# Tuning a minibinder against an HTH psq-type domain-containing protein

The surface covered by the binder was a helical stretch near the C-terminus of the target, an HTH psq-type domain-containing protein from Silvanigrellaceae. Every structure and outcome described here was computed, and none was measured in an experiment.

Target sequence: MVKKKSVKSQYSLEFKNQVLEVLENSPKSMAQIAREFEVSYPTLNSWKRSIGEKENSNIKKNSDELKKLKREYELLKKENEILKKAASFFAKQLD

Starting binder, 74 residues: SEAERRARLRRPGRGLMDRLIGSARSQRDLGFLELAMESLEIAAFVLSLPVFTPADVRYYSRVIREDVRAVRAA

Computed backbone of the complex, before any changes:
């Protein structure tokens, strides 16, 4: 069975972010904001709930990127130590 | 003889130089600027050894100078 596109797919990302920014920075209730932007309350609530999920995903992505960078640095640092020893050994061949 | 020893070491010396410069460029491109400078300093030390032809010294000296400039600009 092909799942129908939801009404949510008809809103641009820019519009969604604009509405969510107002929601976070305004003293207005979710009901008031839903009416002002002509978005259903269930749609607005779904958007609010997904903020937390995206934020957690970004935190994990950043943590994984930091781990990868740290590992890469340590490997390259060890390679430099090996090359330093190779240079020292090479110099000793001229004694 | 010493001349023969220096001649035998010339090809390995160029290989070491090429590896050091390659490491410095990779490290620079990844943003590890202190490692890149360390690799170039080691390259300068190796180049100072009495195994390289005058042409080698001119070439590698130019490469090291250019790459140091690139690291400092990054």
């Amino acid at each position: 069975m092909v799942k129908k596109k939801s009404v949510k797919s008809q809103y641009s990302l820019e519009f969604k972010n604009q509405v969510l920014e107002v929601l976070e920075n305004s003293p207005k209730s979710m009901a008031q904001i839903a009416r002002e932007f002509e978005v259903s309350y269930p749609t607005l609530n779904s958007w609010k709930r997904s903020i937390g999920e995206k934020e957690n995903s970004n935190i994990k992505k950043n943590s994984d990127e930091l781990k990868k960078l740290k590992r890469e640095y340590e490997l390259l640092k060890k390679e430099n130590e090996i090359l330093k020893k190779a240079a020292s050994f090479f110099a000793k061949q001229l004694d | 003889s010493e001349a023969e020893r220096r001649a035998r070491l010339r090809r390995p010396g160029r290989g070491l130089m090429d590896r050091l410069i390659g490491s410095a460029r990779s490290q620079r491109d990844l943003g590890f600027l202190e490692l890149a400078m360390e690799s170039l300093e080691i390259a300068a030390f190796v180049l100072s050894l009495p195994v390289f032809t005058p042409a080698d010294v001119r070439y590698y000296s130019r490469v090291i100078r250019e790459d140091v400039r690139a690291v400092r600009a990054a």

The site ran from the target's Leu69 to Leu94. Leu69, Tyr73 and Leu76 lay at one end, and Ala87, Phe90, Ala91 and Leu94 at the other, with Asn80, Leu83 and Lys84 between. The binder met it with helices 1 and 2 and their adjoining loops. Each round made replacements in the incumbent, the best binder so far, and was judged against it.

## Round 1: L20I/Q27W

If L20I/Q27W was introduced, binding was predicted to weaken sharply. In helix 1, Leu20 had rested on the target's Leu83 and Gln27 had hydrogen-bonded to its Asn80. The variant had no reliable pose. A branched isoleucine or a bulky tryptophan may have crowded the interface.

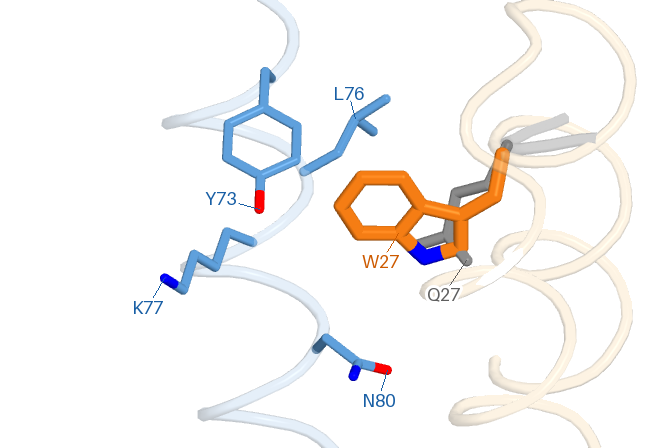
Q27W with target Tyr73, Leu76, Lys77 and Asn80, showing the old side chain in gray, the new in orange and the target's residues in blue. Only one of the repeated predictions is pictured each time, with dashes for its possible hydrogen bonds; only those that persist from model to model count as bonds in the text.

## Round 2: L30N/E38L/L49S/V51M

After L30N/E38L/L49S/V51M, predicted affinity was far lower, and the binder could not be placed with confidence. Glu38 in helix 2 had made a hydrogen bond to target Asn80 and a salt bridge to Lys84, neither possible for leucine. Serine also offered little to replace loop residue Leu49 against target Phe90, Ala91 and Leu94. Either loss could have mattered.

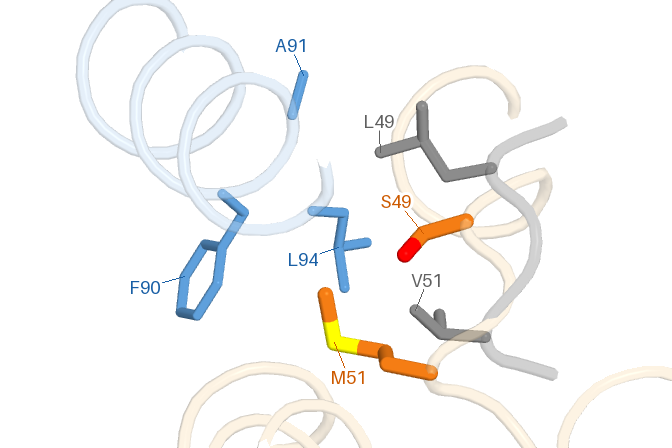
V51M and L49S with target Phe90, Ala91 and Leu94.

## Round 3: L9P/F32H

With L9P/F32H present, the modelled hold loosened greatly, leaving no dependable pose. Leu9 had met target Phe90, Gln93 and Leu94, and proline may have disrupted helix 1 there. Phe32, in the loop before helix 2, had covered target Leu69, Glu72, Tyr73 and Leu76, a largely nonpolar patch that probably suited histidine less well.

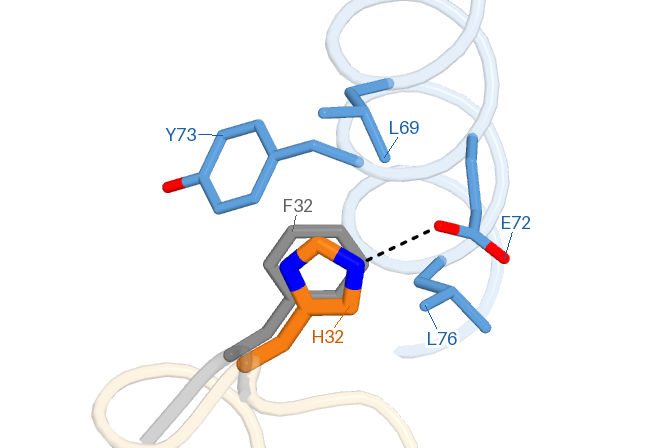
F32H with target Leu69, Glu72, Tyr73 and Leu76.

## Round 4: L9G/R19M/Q27R/F32I

The predicted effect of L9G/R19M/Q27R/F32I was much weaker binding, again without a settled pose. Glycine removed the Leu9 side chain, and isoleucine lacked the broad ring of Phe32. Arg19, against target Leu83, and Gln27 changed too, so the cause remained open.

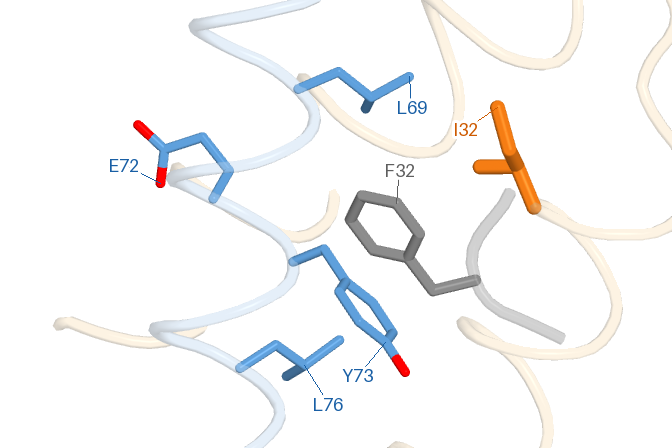
F32I with target Leu69, Glu72, Tyr73 and Leu76.

## Round 5: L20A/S26R

When L20A/S26R entered helix 1, binding was predicted to improve. Ala20 still reached target Leu83, while Arg26 grazed Leu76 where serine had made no steady contact. The binder's Arg19 gained a salt bridge to target Glu79, Ile42 reached Leu83, and Phe52 met Phe90. The smaller alanine may have let the helices settle closer, though neither replacement was tested alone. This variant became the incumbent.

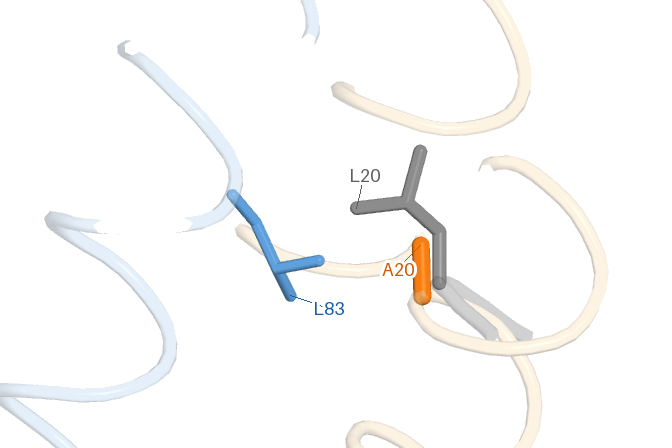
L20A with target Leu83.

## Round 6: L16I/R19I/F45L/L49I

After L16I/R19I/F45L/L49I, computed affinity was lower. The isoleucines kept the earlier nonpolar contacts, but Ile19 could not pair with target Glu79. In helix 2, Leu45 lost the contact Phe45 had made with target Ala87 and Ala91, suggesting that such small residues needed a large partner.

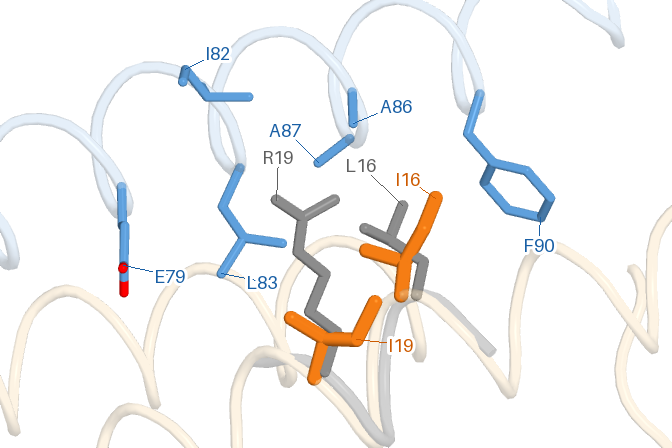
L16I and R19I with target Glu79, Ile82, Leu83, Ala86, Ala87 and Phe90.

## Round 7: V46I/A70R

With V46I/A70R in place, the predicted hold was about the same. Ile46 in helix 2 lay against target Ala87 and Phe90 just as valine had, although the binder's Leu16 lost Ala87. Position 70, in helix 3, made no steady contact before or after. The incumbent stayed.

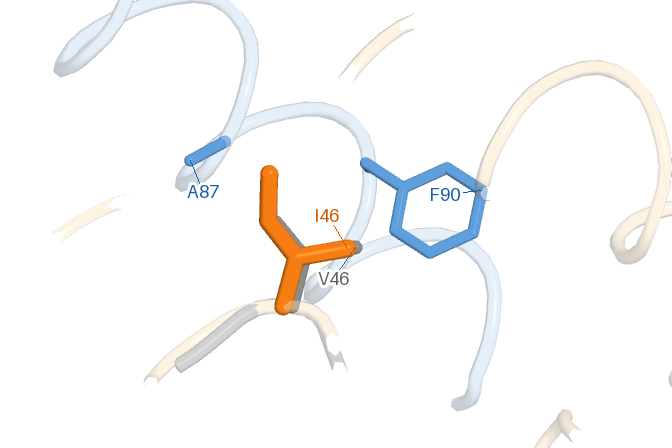
V46I with target Ala87 and Phe90.

## Round 8: S23E/R26M/F32W/E38R

The expected effect of S23E/R26M/F32W/E38R was far weaker binding, with no trustworthy pose. Charge repulsion was one plausible cause: the binder's Glu23 would have sat near target Glu79, and Arg38 near Lys84. Tryptophan may also have overfilled the space that Phe32 occupied.

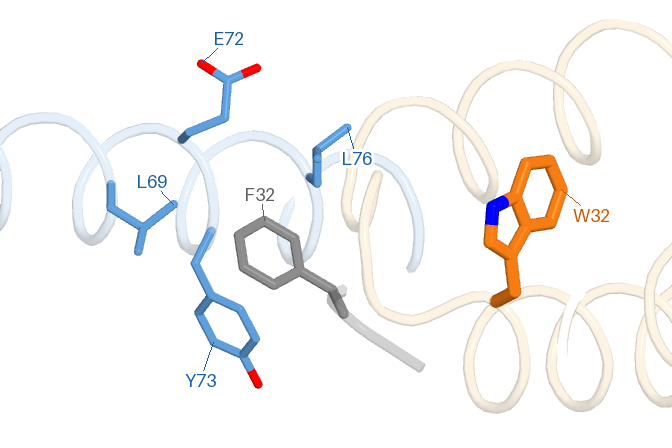
F32W, laid onto the earlier design's pose, with target Leu69, Glu72, Tyr73 and Leu76.

## Round 9: L16V/A20K/L30M/V46M

If L16V/A20K/L30M/V46M was introduced, predicted binding fell steeply, and no convincing pose emerged. Valine shortened the helix 1 side chain that had spanned target Ala86, Ala87 and Phe90. Lysine put length and charge where Ala20 had faced target Leu83, probably an awkward match.

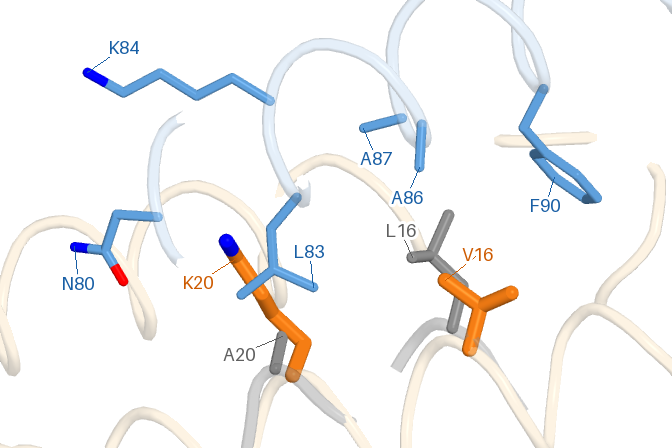
L16V and A20K, laid onto the earlier design's pose, with target Asn80, Leu83, Lys84, Ala86, Ala87 and Phe90.

## Round 10: G13V/S39N

After G13V/S39N, predicted affinity was essentially unchanged. Asn39 in helix 2 preserved serine's hydrogen bond to target Asn80. In helix 1, Val13 and Pro12 now pressed on target Phe90, but Val46 lost its contacts and Arg19 its salt bridge. Gains and losses may have cancelled, and the variant was not kept.

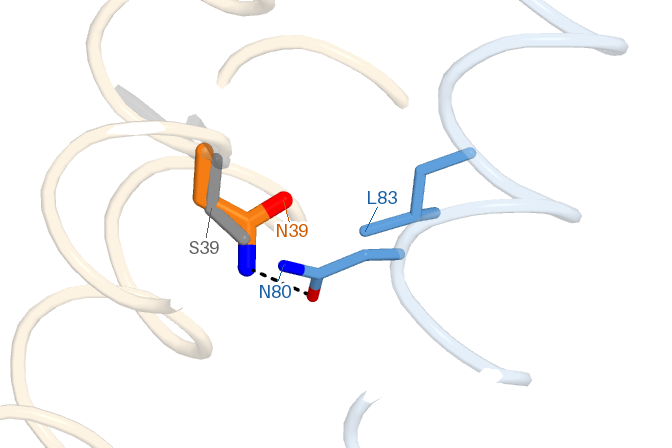
S39N with target Asn80 and Leu83.

## Round 11: L9Q/R26Q/I42L/L49E

With L9Q/R26Q/I42L/L49E present, the modelled hold loosened greatly. Leu42 kept isoleucine's contacts with target Leu83 and Lys84. Gln9 and Glu49 still touched target Phe90 and Leu94, but placed polar groups on a greasy surface, probably at a cost in shedding water. The binder's neighboring Pro50 and Val51 also lost packing there.

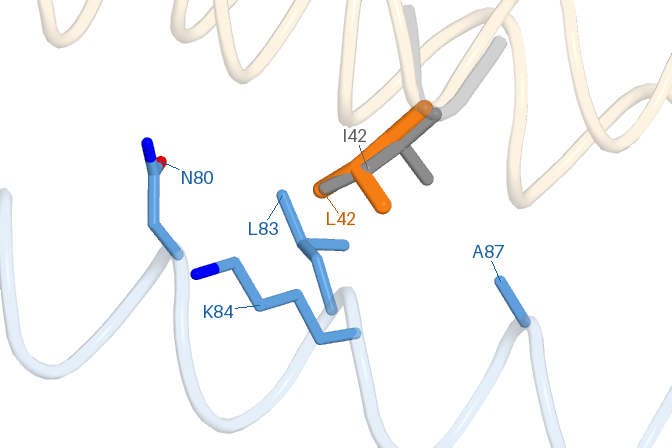
I42L with target Asn80, Leu83, Lys84 and Ala87.

## Round 12: Q27I/L30Y

The predicted effect of Q27I/L30Y was neither stronger nor weaker binding. Ile27 retained target Leu76 but gave up the hydrogen bond to Asn80. At the end of helix 1, Tyr30 added a hydrogen bond to target Glu72 and contact with Leu76, perhaps compensating for this and for Arg19's lost salt bridge. The incumbent remained.

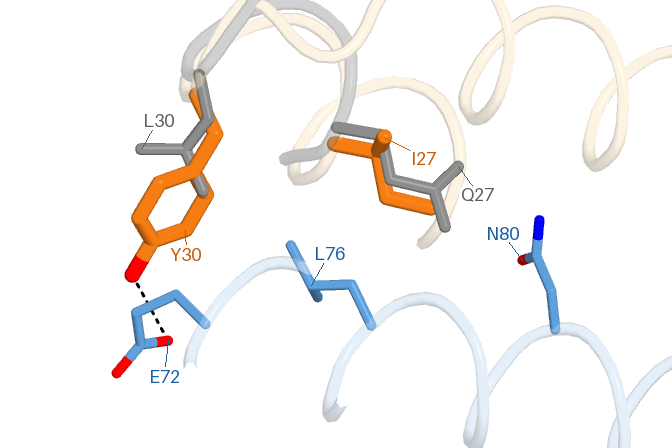
L30Y and Q27I with target Glu72, Leu76 and Asn80.

## Round 13: Q27T/L35W/E38D/V51Y

When Q27T/L35W/E38D/V51Y was introduced, binding was predicted to weaken severely. The binder's positions 27, 35 and 38 all lost hydrogen bonds to target Asn80, and the shorter Asp38 missed Lys84. Trp35 in helix 2 also left target Leu76. New hydrogen bonds, from Trp35 to target Tyr73 and from Tyr51 to the Leu94 backbone, apparently could not compensate.

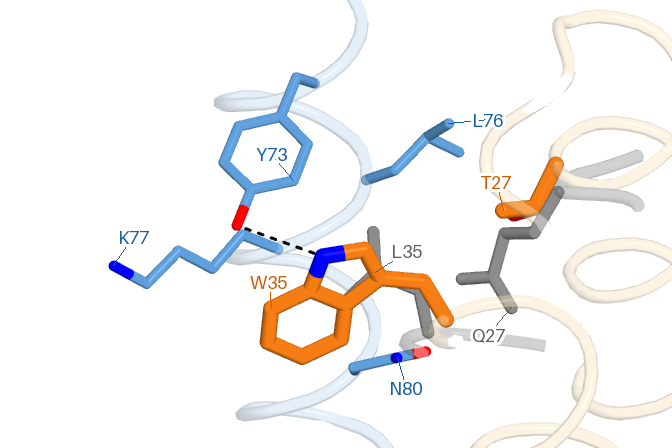
L35W and Q27T with target Tyr73, Leu76, Lys77 and Asn80.

## Round 14: P12I/G22R/Q27A/V46I

After P12I/G22R/Q27A/V46I, predicted affinity was higher. Ile12 packed against target Phe90, which proline had only brushed, and Ile46 kept valine's partners. Arg22 made no steady contact, and Ala27 gave up the bond to target Asn80. Removing a proline and a glycine may have steadied helix 1, but no replacement could be credited alone. All four passed into the new incumbent.

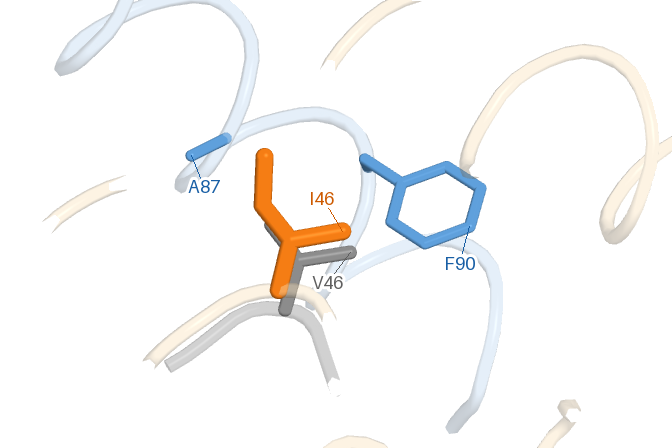
V46I with target Ala87 and Phe90.

## Round 15: E2D/E38Q/S39F/V57R

With E2D/E38Q/S39F/V57R present, the predicted hold stayed much the same. Gln38 lost glutamate's bonds to target Asn80 and Lys84. Phe39 traded serine's hydrogen bond for packing across target Leu76, Glu79, Asn80 and Leu83, possibly offsetting that loss. The binder's positions 2 and 57 stayed off the interface, and nothing was carried forward.

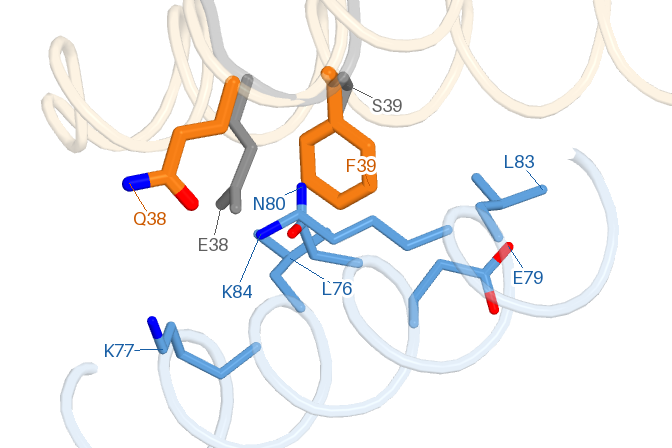
S39F and E38Q with target Leu76, Lys77, Glu79, Asn80, Leu83 and Lys84.

## Round 16: A20Y/E38K/S39R/I46F

The computed effect of A20Y/E38K/S39R/I46F was much weaker binding, without a credible pose. Large rings replaced Ala20 beside target Leu83 and Ile46 beside Ala87 and Phe90, perhaps crowding both. Lys38 and Arg39 also brought positive charge toward target Lys84, where Glu38 had supplied attraction.

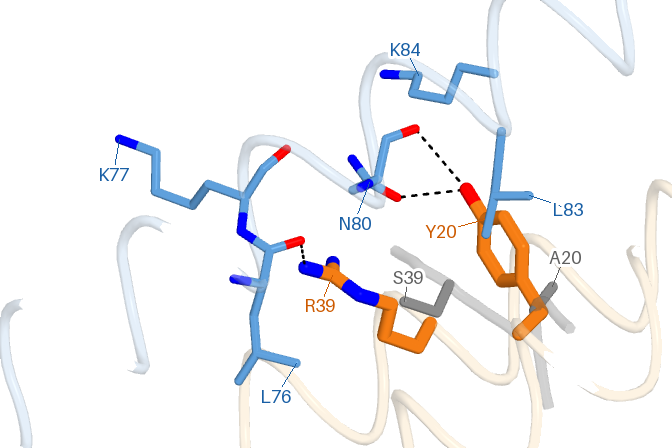
S39R and A20Y with target Leu76, Lys77, Asn80, Leu83 and Lys84.

## Round 17: S39F/R69A

If S39F/R69A was introduced, predicted binding stayed about level. The binder's position 69, in helix 3, had no steady contact, making this nearly a test of Phe39 alone. The ring packed as in round 15, while positions 35, 38 and 39 lost their hydrogen bonds to target Asn80. Packing seemed to substitute for polar bonding, and the incumbent stood.

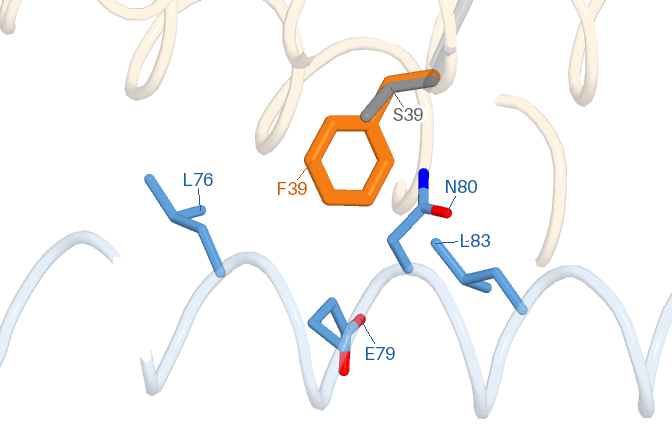
S39F with target Leu76, Glu79, Asn80 and Leu83.

## Round 18: R19I/L35I/L49I/P50S

After R19I/L35I/L49I/P50S, modelled affinity was lower, and the incumbent was retained. Ile35 preserved leucine's contacts, while Ile19 lost the salt bridge to target Glu79. The binder's Ile49, Val51 and Phe52 all came away from target Phe90, suggesting a poorer fit for that loop. Round 6 had shared R19I and L49I, casting suspicion on both.

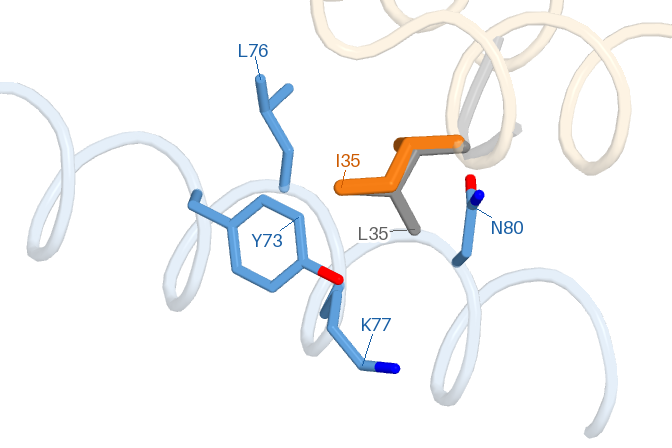
L35I with target Tyr73, Leu76, Lys77 and Asn80.

## Round 19: F45T/I46E/L49V/P50K

With F45T/I46E/L49V/P50K present, the predicted hold loosened drastically, and no pose was reliable. The binder's Phe45, Ile46 and Leu49 had together covered target Ala87, Phe90, Ala91 and Leu94. Smaller or charged side chains probably left that nonpolar patch poorly matched.

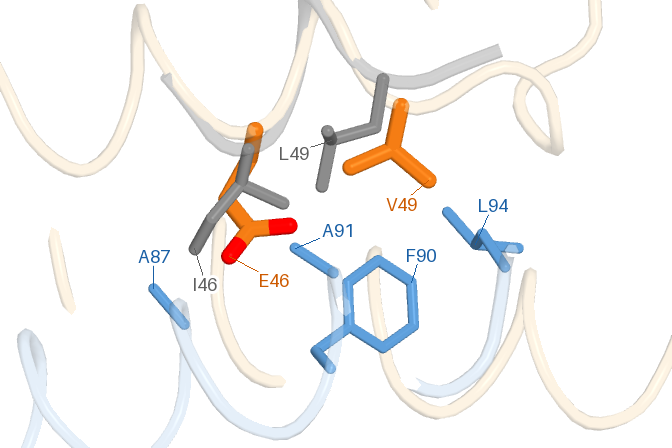
L49V and I46E, laid onto the earlier design's pose, with target Ala87, Phe90, Ala91 and Leu94.

## The resulting binder

The best design came from round 14 and carried P12I/L20A/G22R/S26R/Q27A/V46I. It was predicted to bind far better than the start, with a confidently modelled interface in which Arg26 also formed a salt bridge to target Glu72.

Final binder: SEAERRARLRRIGRGLMDRAIRSARRARDLGFLELAMESLEIAAFILSLPVFTPADVRYYSRVIREDVRAVRAA

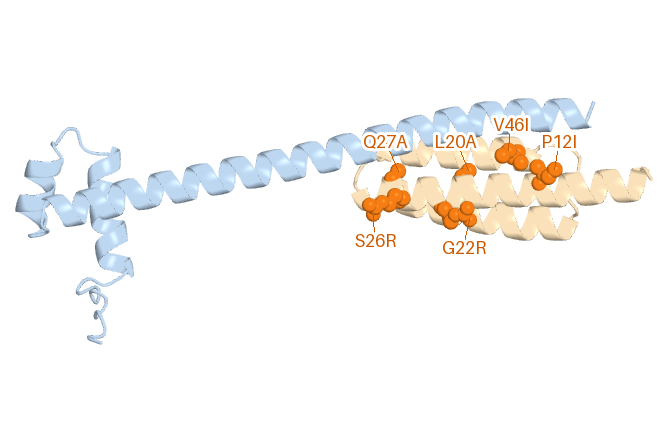
The whole final complex, with the target pale blue, the binder pale orange and side chains that differ from the start as orange spheres.

## What this target wanted from a binder

The predictions favored nonpolar cover at both ends of the site. Around target Phe90 and Leu94, this came from the binder's Leu9, Ile12, Leu16, Phe45, Ile46, Leu49, Val51 and Phe52, with valine also acceptable at 46. Around target Tyr73 and Leu76, it came from Phe32 and Leu35. Every variant that replaced Phe32 or Leu49 fared worse, although always with other replacements present.

In the middle, the predictions favored a small residue at binder position 20 and Ile42 against target Leu83, with Arg19, Arg26 and Glu38 opposite the target's Glu79, Glu72 and Lys84. Individual polar bonds were negotiable: position 27 did without its bond to target Asn80, and position 39 accepted serine, asparagine or phenylalanine.

Because replacements came in groups, the warnings were inferences. The predictions argued against bulk at binder position 20, positive charge at 38, and polar or charged side chains at 9, 46 and 49, facing the nonpolar patch around the target's Phe90.